The surface this nanobody covers on PqqD, the pyrroloquinoline quinone biosynthesis peptide chaperone from Bacteria candidate phyla, combines an exposed strand, a largely hydrophobic pocket between helices and a rim bearing several arginines.

Target sequence: MSAVSPDNRPRLAPKARLRWDRKAARYMLLYPERGLVLNATAADVVQLCTGEHTVGVIVERLTAKYAAQPREAIEQEVLTFLTRMAERGLIRNGDD

Starting nanobody: QVQLVESGGGLVQAGGSLRLSCAASGLNINSFNMGWFRQAPGKEREFVAAIDYNGNTQYADSVKGRFTISRDNSKNTQYLQMNSLKPEDTAVYYCAALSRLTSLDAEDVKYWGQGTQVTVSS

Co-folded model of the target and the binder:
Amino acid sequence: MSAVSPDNRPRLAPKARLRWDRKAARYMLLYPERGLVLNATAADVVQLCTGEHTVGVIVERLTAKYAAQPREAIEQEVLTFLTRMAERGLIRNGDD
Amino acid sequence: QVQLVESGGGLVQAGGSLRLSCAASGLNINSFNMGWFRQAPGKEREFVAAIDYNGNTQYADSVKGRFTISRDNSKNTQYLQMNSLKPEDTAVYYCAALSRLTSLDAEDVKYWGQGTQVTVSS
Repeated sequence: MSAVSPDNRPRLAPKARLRWDRKAARYMLLYPERGLVLNATAADVVQLCTGEHTVGVIVERLTAKYAAQPREAIEQEVLTFLTRMAERGLIRNGDD
Repeated sequence: QVQLVESGGGLVQAGGSLRLSCAASGLNINSFNMGWFRQAPGKEREFVAAIDYNGNTQYADSVKGRFTISRDNSKNTQYLQMNSLKPEDTAVYYCAALSRLTSLDAEDVKYWGQGTQVTVSS
């Protein structure tokens, strides 16, 4: 079961770290064998993946930042992204 | 049906320039972040450049300062201007459509073009 839902409280997996690369001016999601470069919006989402916020709250914060975009589109993009990260074992997507 | 069609590839001497184009159909590029990836023989497809819908750009370190990505929403087309080309830039270059929320890894690309060959001779 890898799908993330709005009521989940995603958190970054213990093996993963979000790092700002000063030289390249970009965020990387680092885990034992590789780094994954994130775009700025994806990095904003990962920064909120502390286990303290539901996906719904994360979407609300992005909607405030990206007000020109429909909330429903932002929500679907967040759910899709987090589901992909959970499938890679980089995000834990539930209370378990 | 989504299609991304690259053009502008070819053979060029080191130090030369090429301009790649990617015309999109079946999607509106202003709804996507757009990018370029490349694949040299025997290597994995690697990120080259991306441009978001606000015009902010990201580049691979190996091309920064030499390549410029741009988009023309009225023509539903993105471009990659490649200057100061080096033999190590030899690869098939792929147009890519990306979600607005994404990694820049090839596995997260939503739609791919067919690719266009760029060959830089020394």

Numbering runs sequentially along each chain, without an antibody scheme. Nothing here has been assayed: structures and effects on binding alike are a model's predictions.

CDR3 supplies most of the starting interface, pairing with the backbone of target V37 and N39 and placing L101 in the pocket. Substitutions always refer to the binder, and each mutant is built on the running best, which changes only when a mutant improves on it.

T102L+D108Q alters two CDR3 residues: T102 pairs backbones with target N39, and D108 forms a salt bridge with target R88. The predicted affinity trails that of the running best by far. No reliable pose emerges; added bulk beside the paired backbone and the lost charge could each contribute.

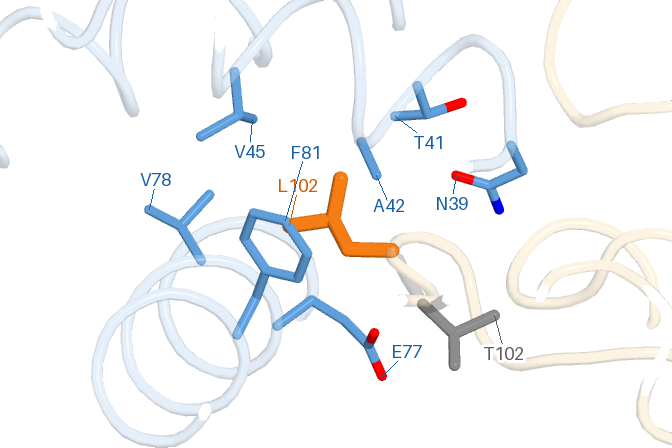
T102L near target N39, A42 and F81, with the old side chain gray, the new one orange and target residues blue. Here and below, any dashes link polar atoms that lie close in one sampled model; the description keeps to bonds found in a majority of the models.

T102W+D105W replaces the same threonine and an aspartate lying against target L36. The computed verdict is a large loss. The binder finds no convincing placement, perhaps because the loop cannot accommodate two indole rings.

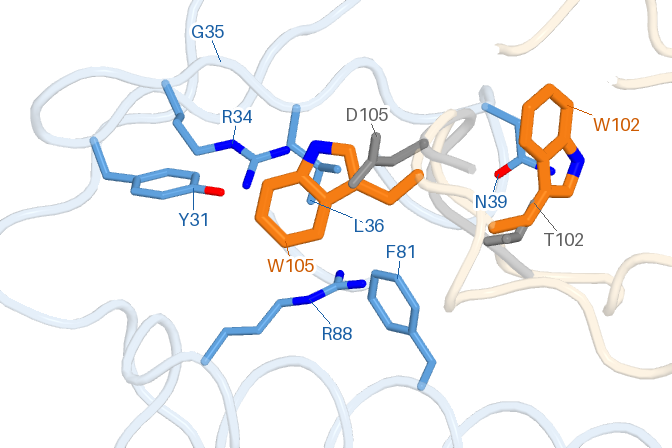
D105W and T102W with target R34, L36, N39 and F81.

R100D+T102I also changes an arginine that hydrogen-bonds to target N39 and Q69 and rests against E77. This mutant is expected to bind far less tightly than the running best. Its pose is unresolved. An aspartate near E77 could be repelled, though the isoleucine may share responsibility.

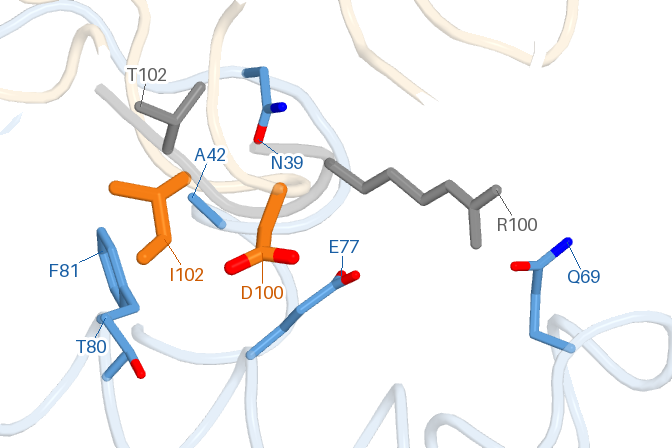
R100D and T102I, overlaid on the earlier design's pose, with target N39, Q69 and E77.

L101I+E107S changes the leucine touching target T41, A42, V45, E77, V78 and F81, and a glutamate paired with R88. The mutant is predicted to bind more strongly and becomes the running best. I101 keeps those pocket contacts except V45, while S107 hydrogen-bonds to R88 and, through its backbone, to R84. Binder R100 adds a backbone bond to target E77. The loop may sit better, but neither substitution can be credited alone.

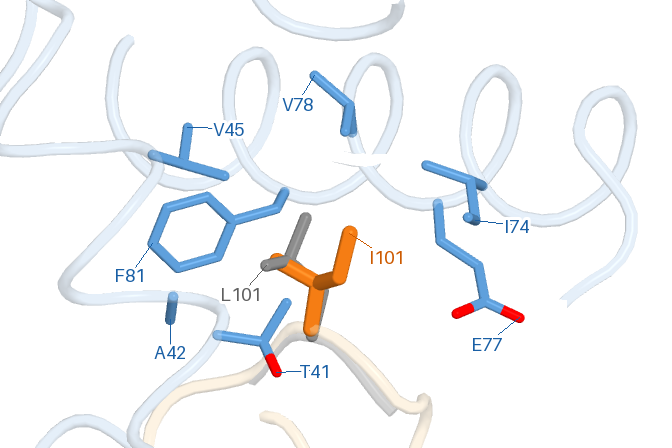
L101I among target T41, A42, V45, V78 and F81.

I101V+S103I shortens the pocket residue and replaces a serine touching target L36. The modelled strength of binding persists. V101 loses target V78 and I103 gains M85, while binder D105 leaves L36, so packing gains and losses may cancel. Neither substitution is kept.

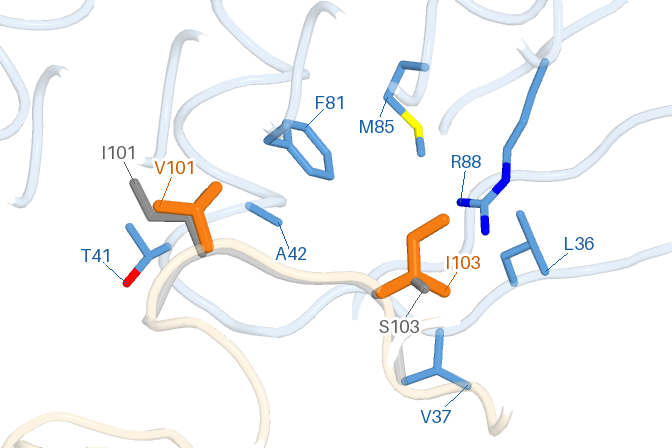
I101V and S103I with target L36, A42, F81 and M85.

R100K+S107Y replaces the arginine, now salt-bridged to target E77, and the serine bonded to R84 and R88. The predicted affinity falls below that of the running best. K100 loses E77 despite retaining a positive charge; Y107 trades the hydrogen bond to R88 for packing and bonds to target E87. Arginine's reach and serine's compact hydroxyl may each suit these partners better.

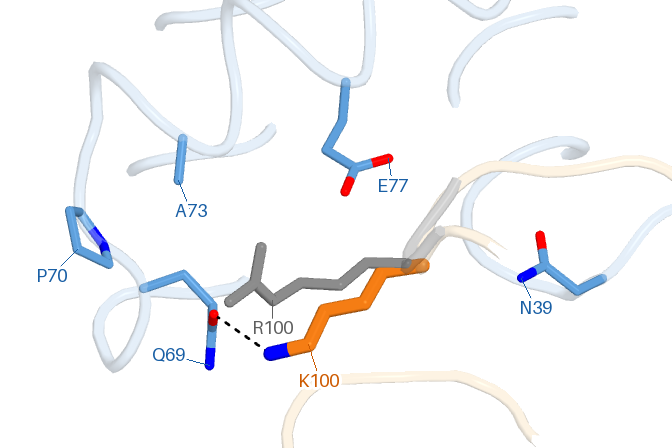
R100K with target N39, Q69 and E77.

T102S+L104I alters the residues that pair backbones with target N39 and V37, respectively. The prediction is a loss. Both pairings survive and I104 also touches N39, but binder R100 loses its backbone bond to target E77. Altered side-chain branching may shift the loop.

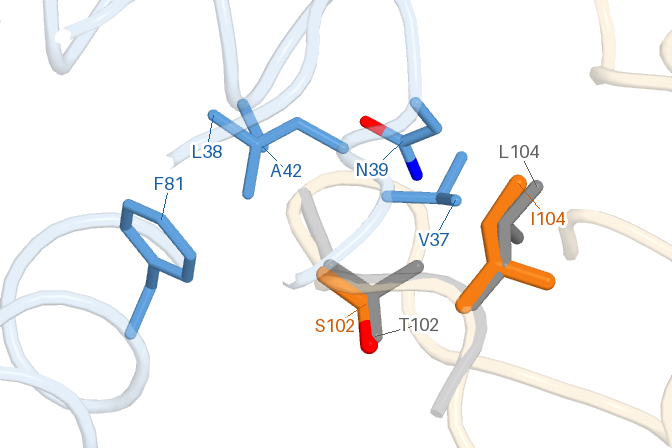
T102S and L104I with target V37, L38 and N39.

T102R changes only the threonine bonded to target N39. On its own, it is predicted to weaken binding. The backbone bonds remain and binder I101 gains contacts, but the salt bridges from binder D61 to target R26 and binder D108 to target R84 disappear, as does S107's backbone bond to R84. A long side chain here seems to unsettle the wider interface.

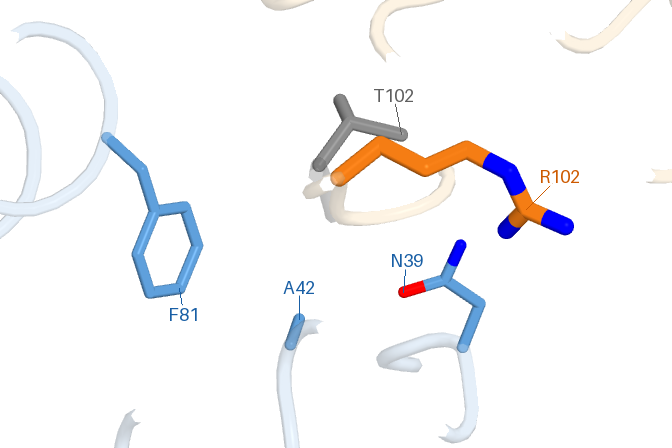
T102R with target N39, A42 and F81.

Y53P+Q58N moves to CDR2, where Y53 rests on target Q69 and Q58 grazes R26, V37, L38 and N39. The mutant is predicted to bind more strongly and is carried forward. P53 has no lasting target contact, N58 remains marginal, and binder R100 loses its backbone bond to E77. The contacts do not explain the gain; proline might stiffen the loop.

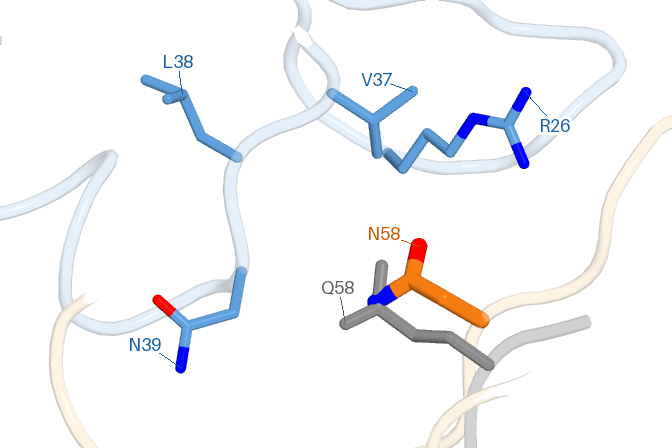
Q58N with target R26, V37, L38 and N39.

Y59S+I101L changes a CDR2 tyrosine whose backbone bonds to target R26 and replaces the pocket isoleucine with the original leucine. The computed strength of binding shrinks. S59 keeps the bond and L101 regains target V45. Extra pocket contact seems no guarantee of a better fit, though losing the tyrosine ring may also matter.

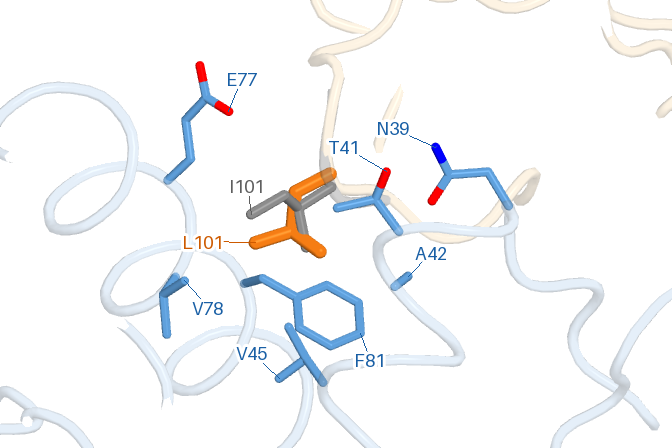
I101L with target A42, V45, V78 and F81.

I101F+T102W puts aromatic rings at the pocket position and its neighbour, which pairs with target N39. The predicted affinity lies far below that of the running best. No dependable pose is found, plausibly because adjacent rings overcrowd the site.

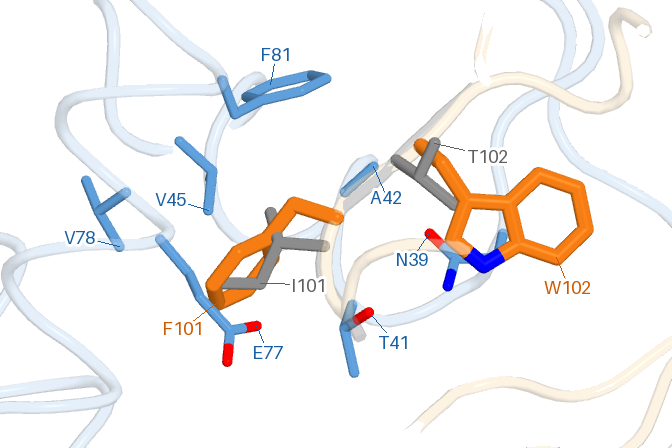
I101F and T102W with target N39, A42, V78 and F81.

I101M changes just the isoleucine seated against target A42, V78 and F81. The modelled verdict is a loss. Methionine keeps every pocket contact and adds V45, as leucine does. Shape probably matters more than reach: isoleucine, branched next to its backbone, is less flexible and may hold the loop better.

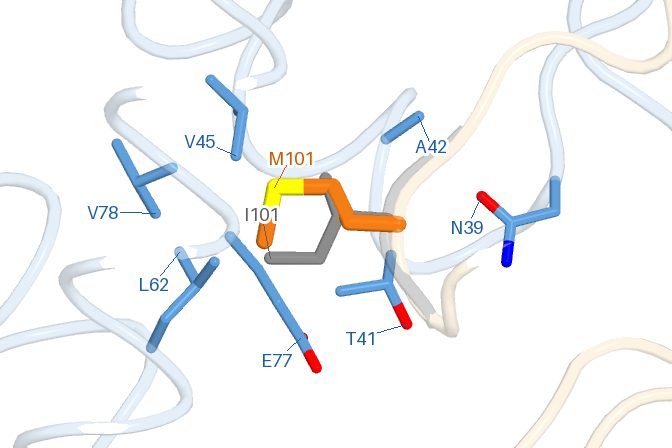
I101M with target A42, V45, L62 and V78.

D105K reverses the charge of the residue lying on target L36. This single substitution is expected to leave binding far weaker. K105 makes no steady contact, and binder S107 loses its backbone bond to target R84. Repulsion from the target's arginines, R34 in particular, is a likely cause.

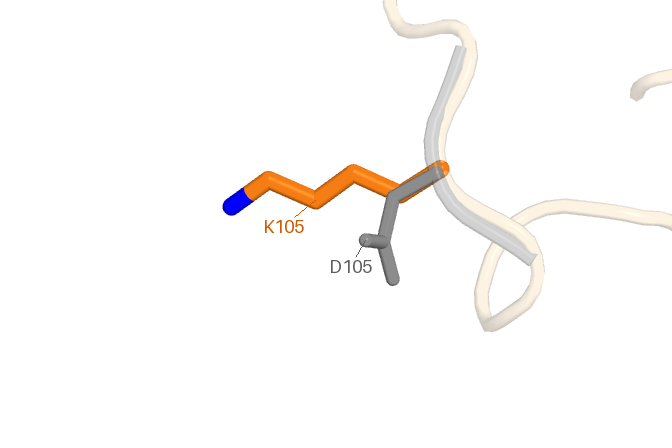
D105K, with the old binder overlaid on the new pose and no target residue near enough to draw.

Y59K+S99G replaces the tyrosine bonded to target R26 and a CDR3 serine that brushes E77. The mutant is predicted to bind about as strongly as the running best and is not kept. K59 preserves the backbone bond, which needs no particular side chain; G99 stays peripheral, and binder R100 recovers its backbone bond to E77.

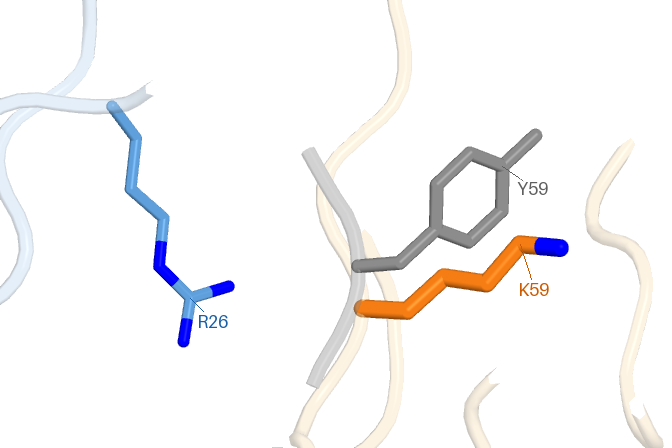
Y59K beside target R26.

N33T alters a CDR1 asparagine that only skims target N39. The predicted strength of binding grows, making this the running best. T33 hydrogen-bonds to N39, apparently placing its hydroxyl where the amide could not engage. Binder N54 and N56 settle against target Y66 and A40, respectively, while R100 trades packing on Q69 for the backbone bond to E77.

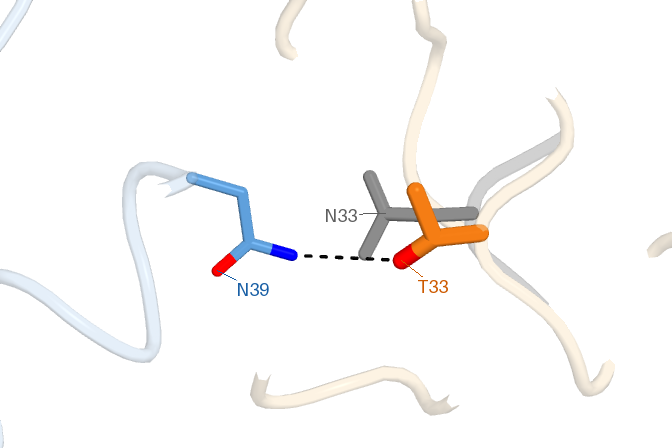
N33T beside target N39.

N30S changes another CDR1 asparagine, in glancing contact with target Q69. The computed affinity about equals that of the running best. Serine is just as peripheral, which probably explains the tolerance, although binder S103 loses a hydrogen bond to target R88. N30 stays.

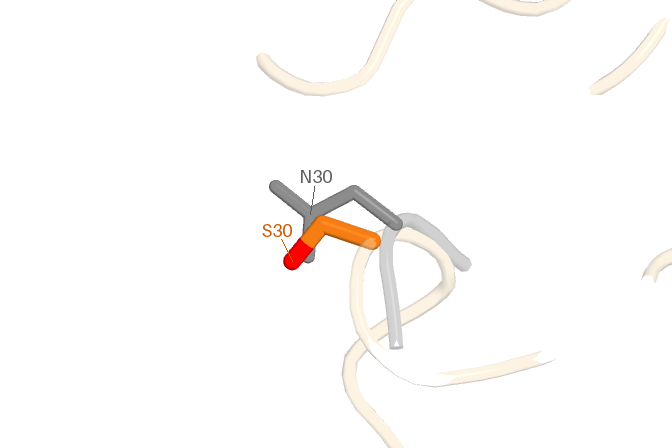
N30S, with no target residue near enough to draw.

I101K introduces a charge where isoleucine fills the pocket and bonds through its backbone to target E77. The prediction is a large loss. No credible pose results, consistent with the cost of burying an ammonium group among nonpolar side chains.

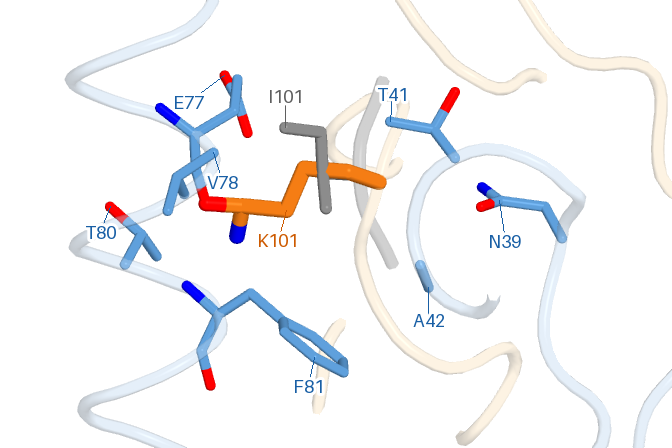
I101K with target A42, E77, V78 and F81.

N54S shortens a CDR2 residue that lies on target Y66 and hydrogen-bonds to Q69. By itself, it leaves modelled binding about as tight. Serine scarcely reaches either partner, suggesting that these contacts contribute little. N54 is retained.

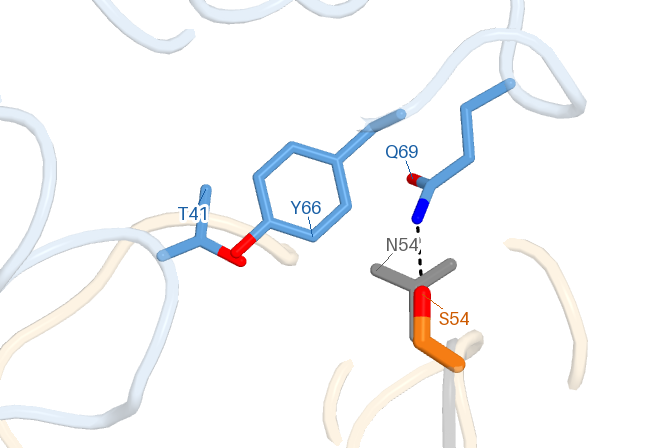
N54S with target T41, Y66 and Q69.

I101N+T102H replaces the pocket isoleucine and the threonine paired with target N39. The mutant is expected to bind far less strongly. Both new residues add hydrogen bonds, but N101 leaves target V78, and binder T33, N54 and N56 lose their respective contacts with N39, Y66 and A40. The new polar bonds apparently cannot repay poorer hydrophobic filling and a shifted interface.

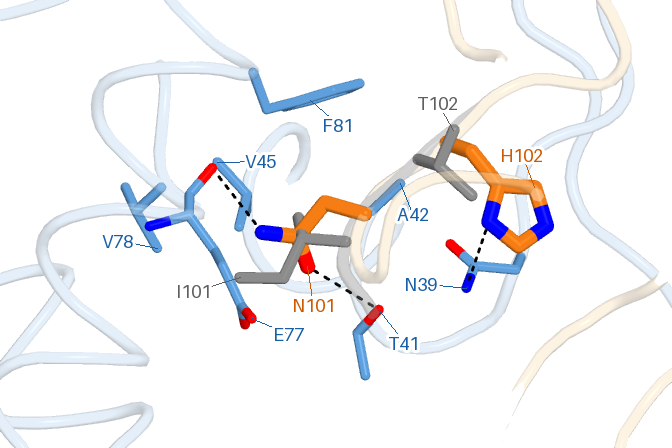
I101N and T102H with target N39, T41, V78 and F81.

The best design overall carries N33T+Y53P+Q58N+L101I+E107S. It is predicted to bind far better than the start, with a confidently modelled interface.

Final nanobody: QVQLVESGGGLVQAGGSLRLSCAASGLNINSFTMGWFRQAPGKEREFVAAIDPNGNTNYADSVKGRFTISRDNSKNTQYLQMNSLKPEDTAVYYCAALSRITSLDASDVKYWGQGTQVTVSS

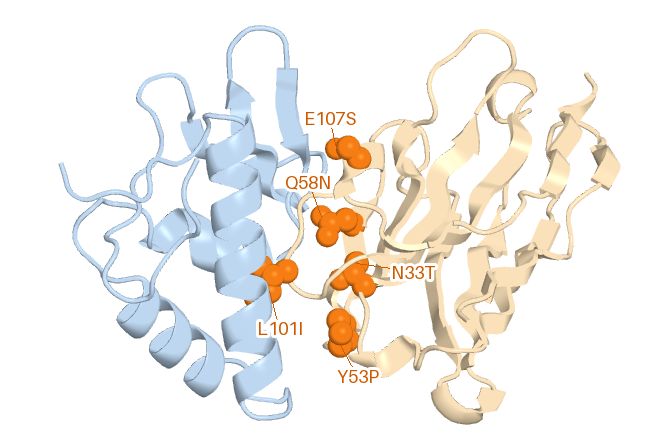
The final complex, target pale blue and binder pale orange, with side chains that differ from the start as orange spheres.

Against this target, the predictions favor a compact, branched hydrophobic residue at binder 101, facing target A42, V78 and F81. Isoleucine fares best, and valine is tolerated alongside S103I. Binder T102 and L104 pair backbones with target N39 and V37, and a threonine at binder 33 adds a hydrogen bond to N39.

Around this core, the predictions favor complementary charges: binder R100 against target E77, D105 against R34, D108 against R84 and R88, and framework D61 against R26, with a small polar S107 bonding to R84 and R88. Binder 30, 54 and 99 appear more permissive, and the P53 and N58 pair is favored for reasons the contacts leave open. The choices to avoid are charge or a long flexible chain at 101 and positive charge at 105. Polar or aromatic residues at 101 and bulk at 102 also fare poorly, though mostly in paired substitutions.